Designing a minibinder against a CGGC domain protein

The target is a CGGC domain protein from Bacillota, and the sequence shown may be just one domain of it. Its binding site combines helices and strands with residues from both ends of the chain.

Target sequence: MGLYSEMLDEQRIKNMFQGSKNVLVITCPGCACESLSYSDDLPCRSLDQNKDMVHSAIAVHRIRDKWNKILETMNINVNNISVAFPCEMFDTERESIWKELNDIDTIAILACSSAYVAIKGMLPEFKGKFIPMMRTVGTFVFTLIKDETGLNSKVDRKTAKIQRFLS

Starting binder, 70 residues: QDFSDFGFSKKEIKLLTDAIDAADKGDDDIKKFISKQSEKEKASLLGLVLMVYRARKISDDQFFKIVKFL

Computed backbone of the complex, before any changes:
């Protein structure tokens, strides 16, 4: 069982970037990647056994790459980092983010709402803007199957079940 | 406790905080609290508790006491 997150509305996200000049986009290869594999019908992760979780992630990084292009059209400089389990970060993950914050005015979080909260809480010295790009709206149970190429895993949309929160 | 950055509704915040308060009182209190909730409320509570647990906003004891009776 995982957390199910959806992208915020595209125009709403663009509005949050007004005034930003130098953005760090943080991706989570876990629940956010699985959520996007389900919602956008994308491969989730490479099955290459030589790749760790961060380097195997596909769905979340395709959405990140789309947003890199959008931000570029808005004359915003973009750096990227992917952090395994940012909701449960250790000091080494926090330090890896901190090293990337030189000249950054905005941290954009392409991850679940728990990751958003955890990252804000672990970077109290960062004085810039935090932007949540996703919202967690429920839980889901799913199975990973091979995609059409056989090289990647994909969320099996036929058997996935989403339980949305009360709202 | 402040859960405002998670984006929860007022109903979700109340459900979550009431469960945490009951868990802090003991197993009998949280068991009784959960027994009063609908199936939909219990399903939501599981996800809400998981979210705040992952973000380290509740203790292991609080989390496992709540999940034990869901």
């Amino acid at each position: 069982m995982g957390l199910y997150s959806e992208m915020l509305d595209e125009q709403r996200i663009k509005n949050m970037f007004q005034g930003s000049k130098n953005v760090l986009v943080i991706t989570c290869p876990g629940c956010a990647c699985e959520s996007l594999s389900y919602s956008d019908d994308l491969p989730c992760r490479s099955l290459d056994q030589n790749k760790d979780m961060v380097h195997s992630a596909i769905a979340v990084h395709r959405i990140r790459d789309k947003w890199n292009k959008i931000l570029e059209t808005m004359n915003i400089n973009v750096n990227n980092i992917s952090v395994a389990f940012p909701c449960e970060m250790f000091d080494t993950e926090r330090e890896s983010i901190w090293k990337e914050l030189n000249d950054i005015d905005t941290i954009a979080i392409l991850a679940c709402s728990s990751a958003y909260v955890a990252i804000k809480g672990m970077l109290p010295e960062f004085k810039g803007k935090f932007i949540p790009m996703m919202r967690t709206v429920g839980t889901f149970v799913f199975t990973l199957i091979k995609d059409e190429t056989g090289l990647n895993s994909k969320v099996d949309r036929k058997t996935a079940k989403i339980q949305r929160f009360l709202s | 406790q402040d859960f405002s950055d998670f984006g929860f509704s007022k109903k979700e915040i109340k459900l979550l905080t009431d469960a945490i308060d009951a868990a802090d009182k003991g197993d009998d209190d949280i068991k009784k609290f959960i027994s009063k909730q609908s199936e939909k409320e219990k399903a939501s509570l599981l996800g809400l508790v998981l979210m705040v647990y992952r973000a380290r906003k509740i203790s292991d004891d609080q989390f496992f006491k709540i999940v034990k009776f869901l």

All structures here are modelled, and every effect on binding is judged from a computed assessment of the interface rather than measured. Each mutant is made from the best design so far, called the reference, and compared with it. Edits always refer to binder residues.

1. Binder S44, in helix 3, lies against target F165 and L166 and hydrogen-bonds to the L166 backbone. What does S44->D do? The edit is expected to hurt. D44 keeps only the F165 contact, although binder K40 gains a hydrogen bond to the target R164 backbone. Aspartate lacks serine's hydroxyl donor, which may explain the lost link to L166.

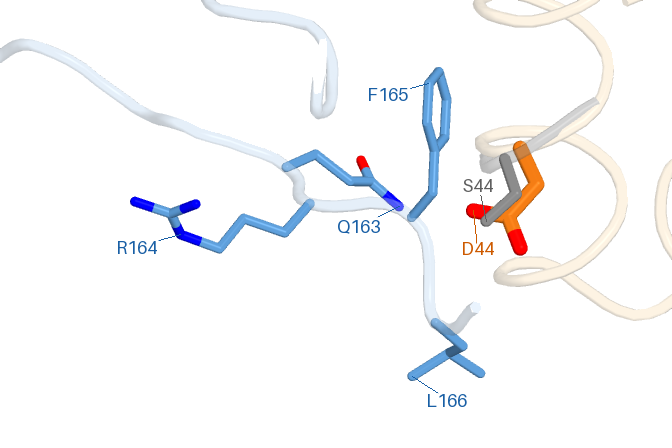
S44->D beside target F165 and L166, with the old side chain gray, the new one orange and target residues blue. These views use one predicted model apiece and draw its polar contacts as dashes; a bond that most other predictions lack is treated as absent in the text.

2. Binder F6, in a loop, touches target V117, while M51 in helix 3 meets target L3, T136 and F165 and bonds through its backbone to S114. How does F6->H/M51->F fare? It is strongly disfavored by the calculation. The binder cannot be placed reliably, so its contacts are unknown. Added polarity at 6 or a rigid ring at 51 could be responsible.

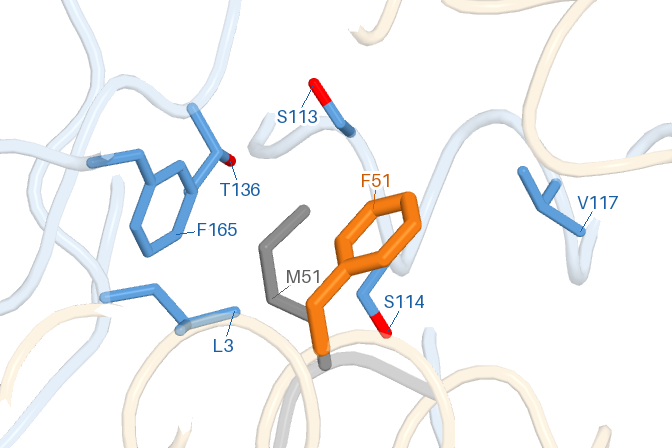
M51->F among target L3, S114, T136 and F165.

3. Binder E12, in helix 1, hydrogen-bonds to the backbone of target L166 and S167, near where binder S44 and M51 meet target F165. What follows from E12->N/S44->L/M51->H? This mutant is a much poorer predicted binder, with no dependable bound structure. Shortening residue 12 and removing the hydroxyl at 44 may release the target's tail, and histidine may fit poorly at 51.

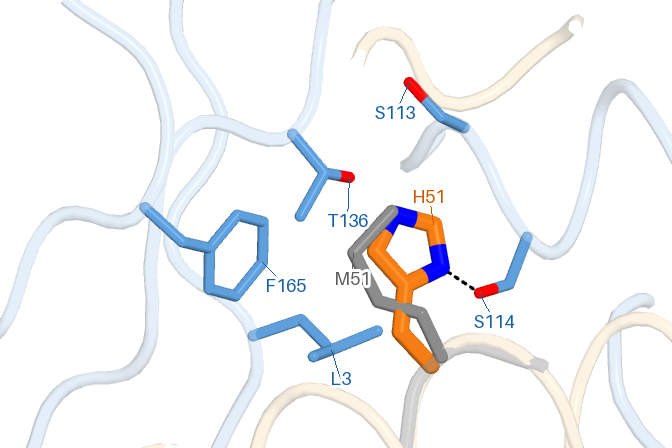
M51->H near target L3, S114, T136 and F165.

4. Binder A43, in helix 3, rests against target Q163. What is the effect of A43->R? It is predicted to be harmful. R43 still touches Q163, and binder E12 even gains contact with target F165, so the contacts do not explain the result.

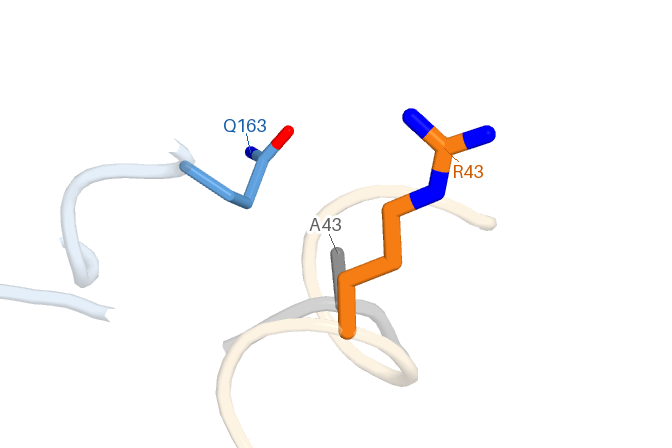
A43->R next to target Q163.

5. Binder E12 holds the backbone of the target's tail, while L48 and R54 in helix 3 touch target F165 and C87, respectively. How does E12->R/L48->Y/R54->K compare? It is expected to hurt greatly, and the binder's position becomes uncertain. Charge reversal at 12 and extra bulk at 48 are plausible causes, but no edit is isolated.

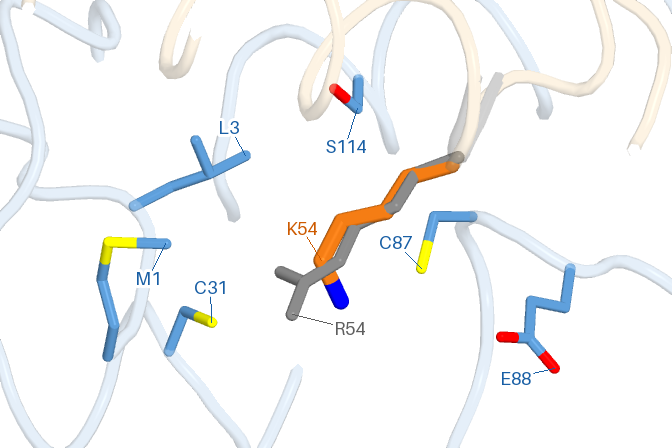
R54->K near target L3, C87 and E88.

6. Binder G47, in helix 3, only grazes target L3, T139 and F165, and binder E12 bonds to the tail backbone. What happens with E12->M/G47->H? The calculation strongly disfavors the pair and settles on no trustworthy complex. Methionine cannot reproduce glutamate's hydrogen bonds, and histidine may crowd a spot where glycine lets the helix approach closely.

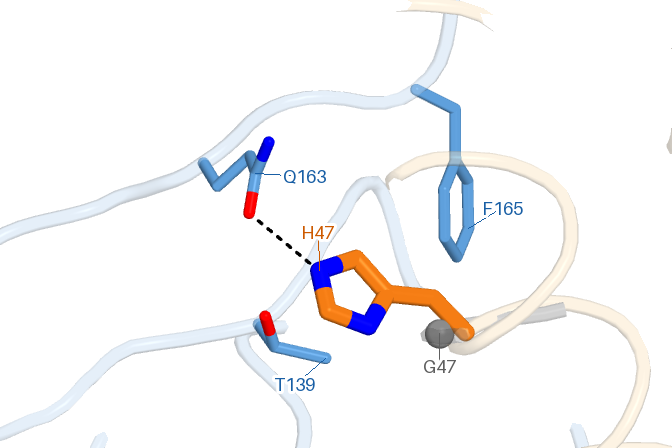
G47->H facing target T139, Q163 and F165.

7. In helix 3, binder K40 contacts target L166 and binder L48 contacts target F165. What does K40->H/L48->M do? It is expected to help and becomes the reference. H40 keeps the L166 contact and adds a hydrogen bond to the target R164 backbone. M48 stays on F165, while binder L50 loses target L3. The new bond or methionine's flexibility could account for the gain.

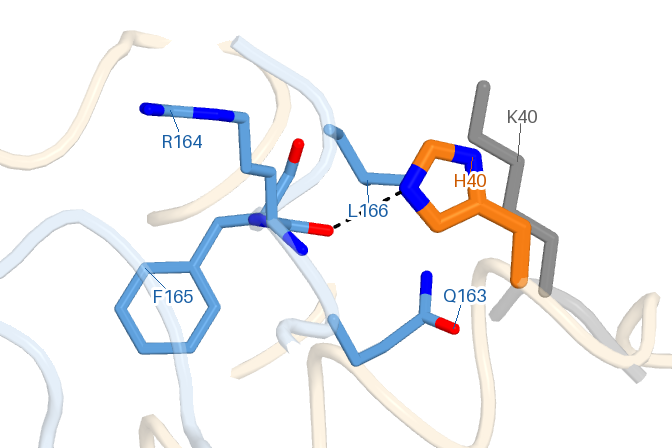
K40->H alongside target R164, F165 and L166.

8. Binder H40 and S44 both lie against the target's tail and bond to its backbone, and L46 in the same helix touches target M1. How does H40->F/S44->K/L46->Y fare? It is predicted to be very harmful. No reliable arrangement emerges, perhaps because phenylalanine cannot make histidine's hydrogen bond and lysine is too long to stand in for serine.

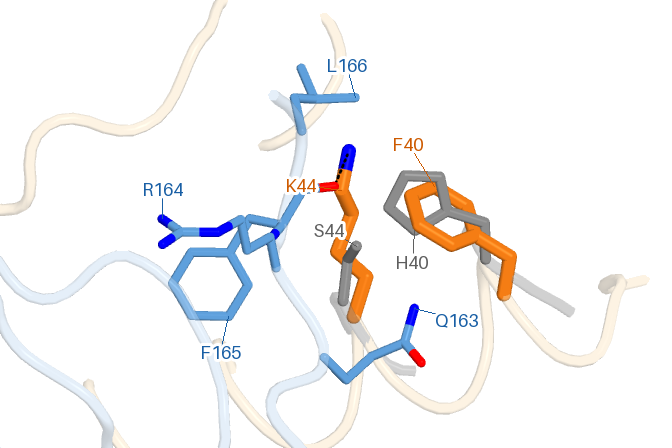
H40->F and S44->K beside target R164, F165 and L166.

9. Binder A55, in the loop after helix 3, touches target S114 and V117. What comes of A55->P? The mutant is a better predicted binder and is carried forward. P55 lies against target V117 and A118, while binder E12 and L15 gain contacts with target F165 and L166, respectively. Proline may stiffen the turn while offering a nonpolar ring to the target helix.

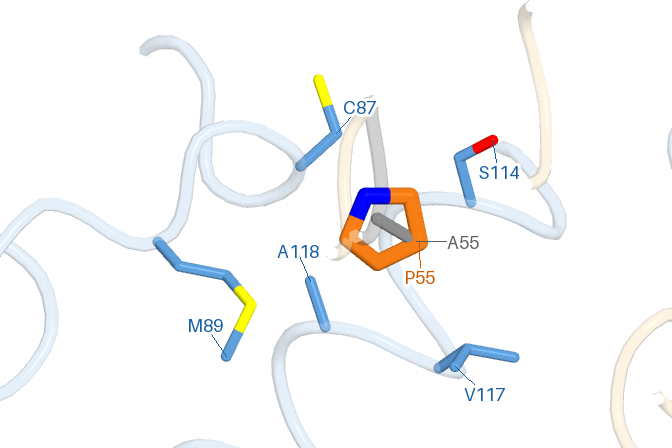
A55->P near target S114, V117 and A118.

10. Binder G7, in a loop, now just brushes target R135, and binder M51 meets target L3, T136, F165 and S114. What is the effect of G7->E/M51->A? The pair is favored by the calculation and joins the reference. E7 forms a salt bridge with target R12, lies against target R135 and makes a backbone hydrogen bond to it. A51 gives up T136 and F165 but keeps L3 and its backbone bond to S114. Binder F8 now reaches F165, and binder P55 reaches S114. Charge pairing, relief of crowding or both may be at work.

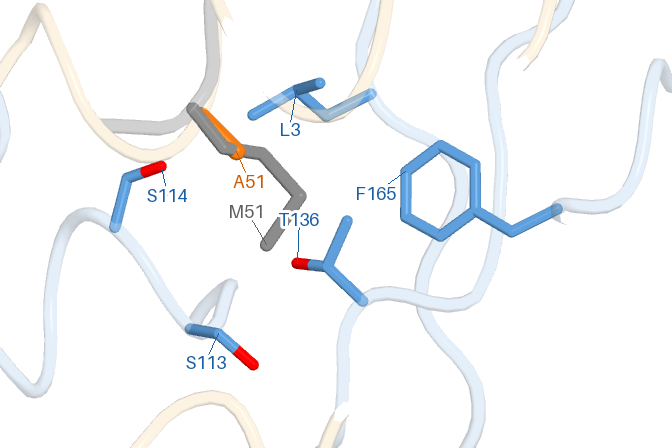
M51->A among target L3, S114, T136 and F165.

11. Binder I20, in helix 1, has no lasting target contact, R54 touches target L3 and C87, and K57, in a loop, touches target V117. How does I20->V/R54->L/K57->Q compare? It is predicted to be helpful, and all three edits are kept. V20 stays off the interface, L54 retains only C87, and Q57 retains V117. No new contact explains the gain, though shedding positive charge beside nonpolar target residues might contribute.

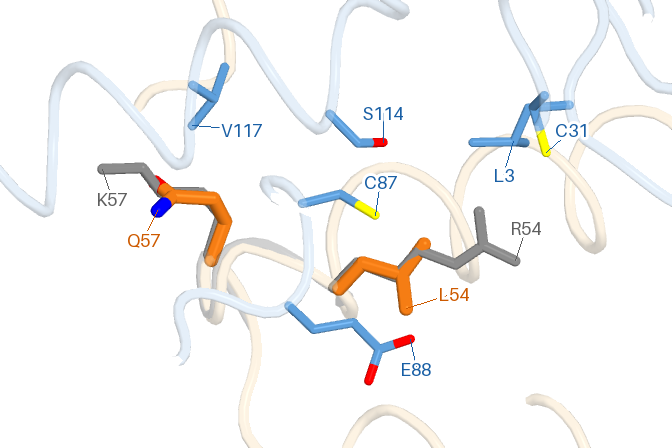
R54->L and K57->Q near target L3, C87 and V117.

12. Binder D5, in a loop, rests on target Y116 and pairs with target K120, while binder E7 pairs with target R12 and touches R135. What follows from D5->E/E7->Y? The result is a far poorer predicted binder. Both salt bridges vanish, as E5 makes no stable contact and Y7 only skims R135. Binder H40 and R56 also lose hydrogen bonds to target Q163 and the E88 backbone, respectively. The loop probably needs well-placed acids.

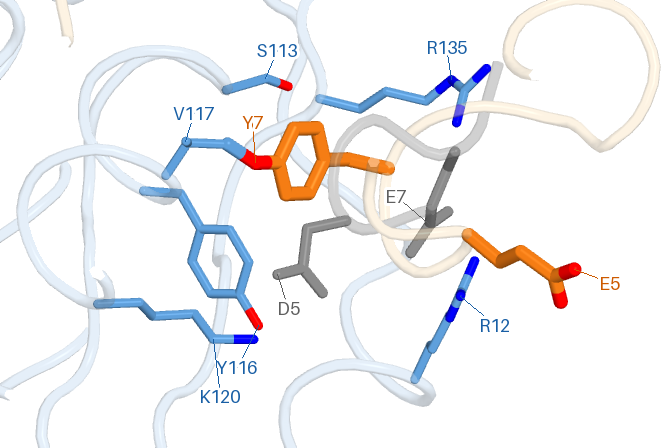
D5->E and E7->Y near target R12, Y116, K120 and R135.

13. Binder F6 contacts target S113 and V117, binder Q57 also meets V117, and binder E12 touches target F165 and L166, bonding to the latter's backbone. What does F6->I/E12->N/Q57->D do? It is expected to hurt badly. I6 keeps its partners, but N12 loses F165 and D57 hardly reaches V117. Binder L15 loses L166, and the bonds to target Q163 and E88 again disappear. These scattered losses suggest a shifted fit that cannot be traced to one edit.

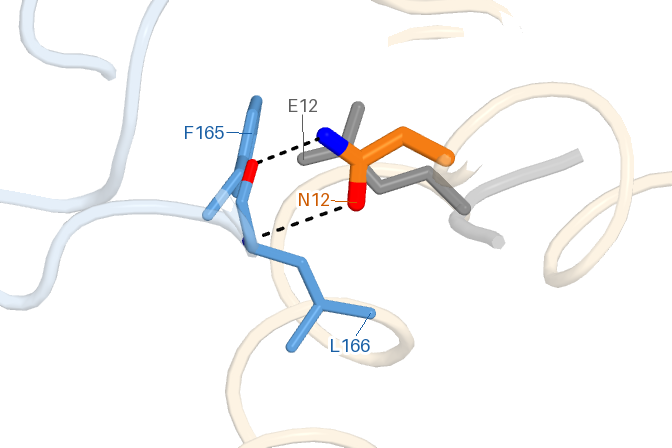
E12->N beside target F165 and L166.

14. With binder F6 on target S113 and V117, and binder Q57 also on V117, how does F6->L/Q57->K fare? The calculation strongly disfavors it. Both new residues keep the same partners, so the contacts offer no explanation. Losing the aromatic ring or restoring the positive charge may matter.

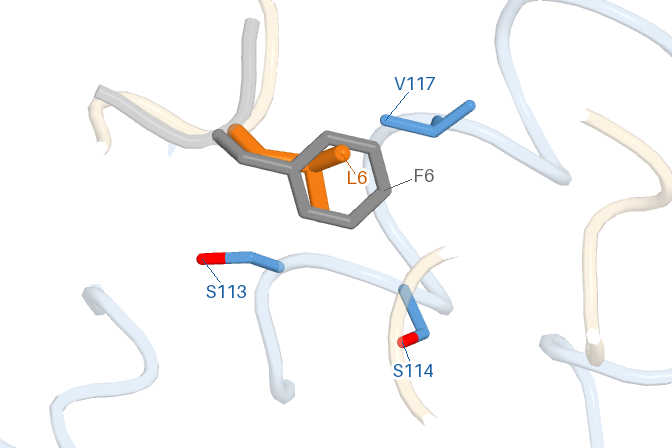
F6->L near target S113, S114 and V117.

15. Binder E12 lies against target F165 and L166 and bonds to the L166 backbone. What does E12->M do alone? It is predicted to be harmful. M12 touches both residues but lacks the hydrogen bond. Binder L15 and S44 no longer lie against L166, although binder S9 gains target S167. Glutamate's polar tip seems to help position the tail.

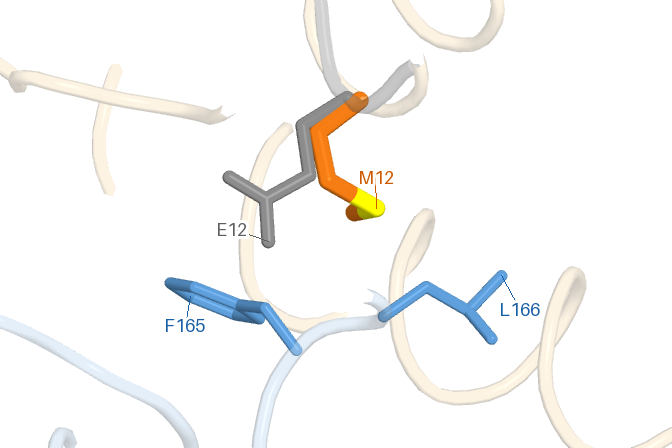
E12->M next to target F165 and L166.

16. Binder L46 touches target M1, L54 touches target C87, and P55 covers target S114, V117 and A118. What happens with L46->Y/L54->P/P55->A? The mutant is a poorer predicted binder. Y46 and P54 keep their partners and binder F6 gains S114, but A55 loses A118. Undoing the edit from mutant 9 probably contributes, and proline at 54 may strain helix 3.

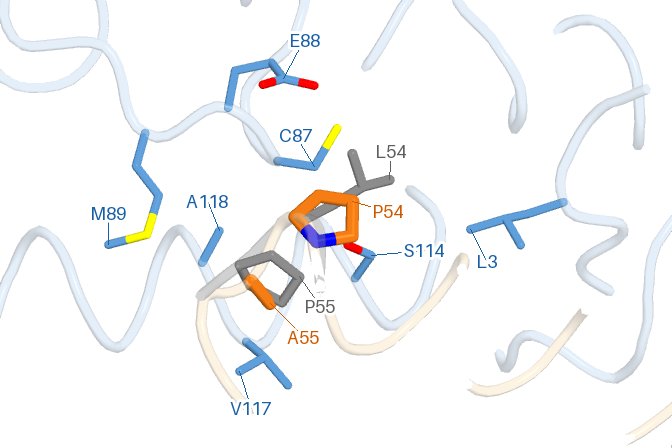
L54->P and P55->A near target C87, S114, V117 and A118.

The best design is mutant 11, a far better predicted binder than the start, with a confidently modelled interface. It carries G7->E/I20->V/K40->H/L48->M/M51->A/R54->L/A55->P/K57->Q.

Final binder: QDFSDFEFSKKEIKLLTDAVDAADKGDDDIKKFISKQSEHEKASLLGMVLAVYLPRQISDDQFFKIVKFL

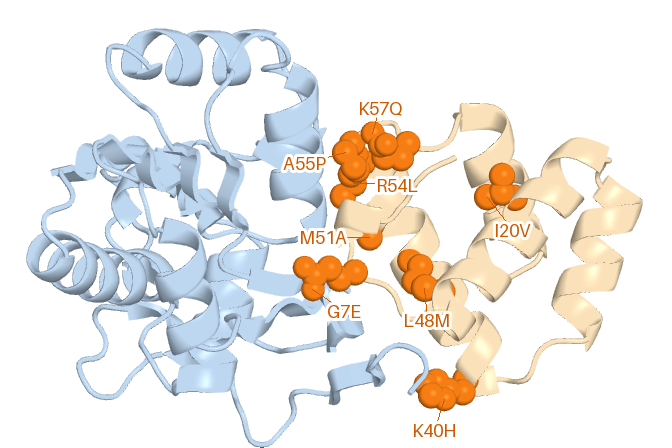
The final complex, with the target pale blue, the binder pale orange and side chains that differ from the start as orange spheres.

The predictions favor a binder that holds the target's C-terminal tail with both hydrogen bonds and nonpolar contacts. Binder E12, H40 and S44 bond to its backbone, while F8, L15 and M48 cover target F165 and L166. In the binder's first loop, acids at 5 and 7 pair with target K120 and R12, flanking an aromatic residue at 6.

Along binder helix 3 and the following loop, the predictions favor small residues at 43, 47 and 51, nonpolar ones at 46 and 54, proline at 55 against the target helix, and a neutral residue at 57. Single edits support the preferences at 12, 43, 44 and 55, while the rest are inferred from grouped edits or modelled contacts. The calculations argue against removing hydrogen bonds to the tail, disturbing the acidic loop or its phenylalanine, and putting bulky side chains where helix 3 runs close to the target.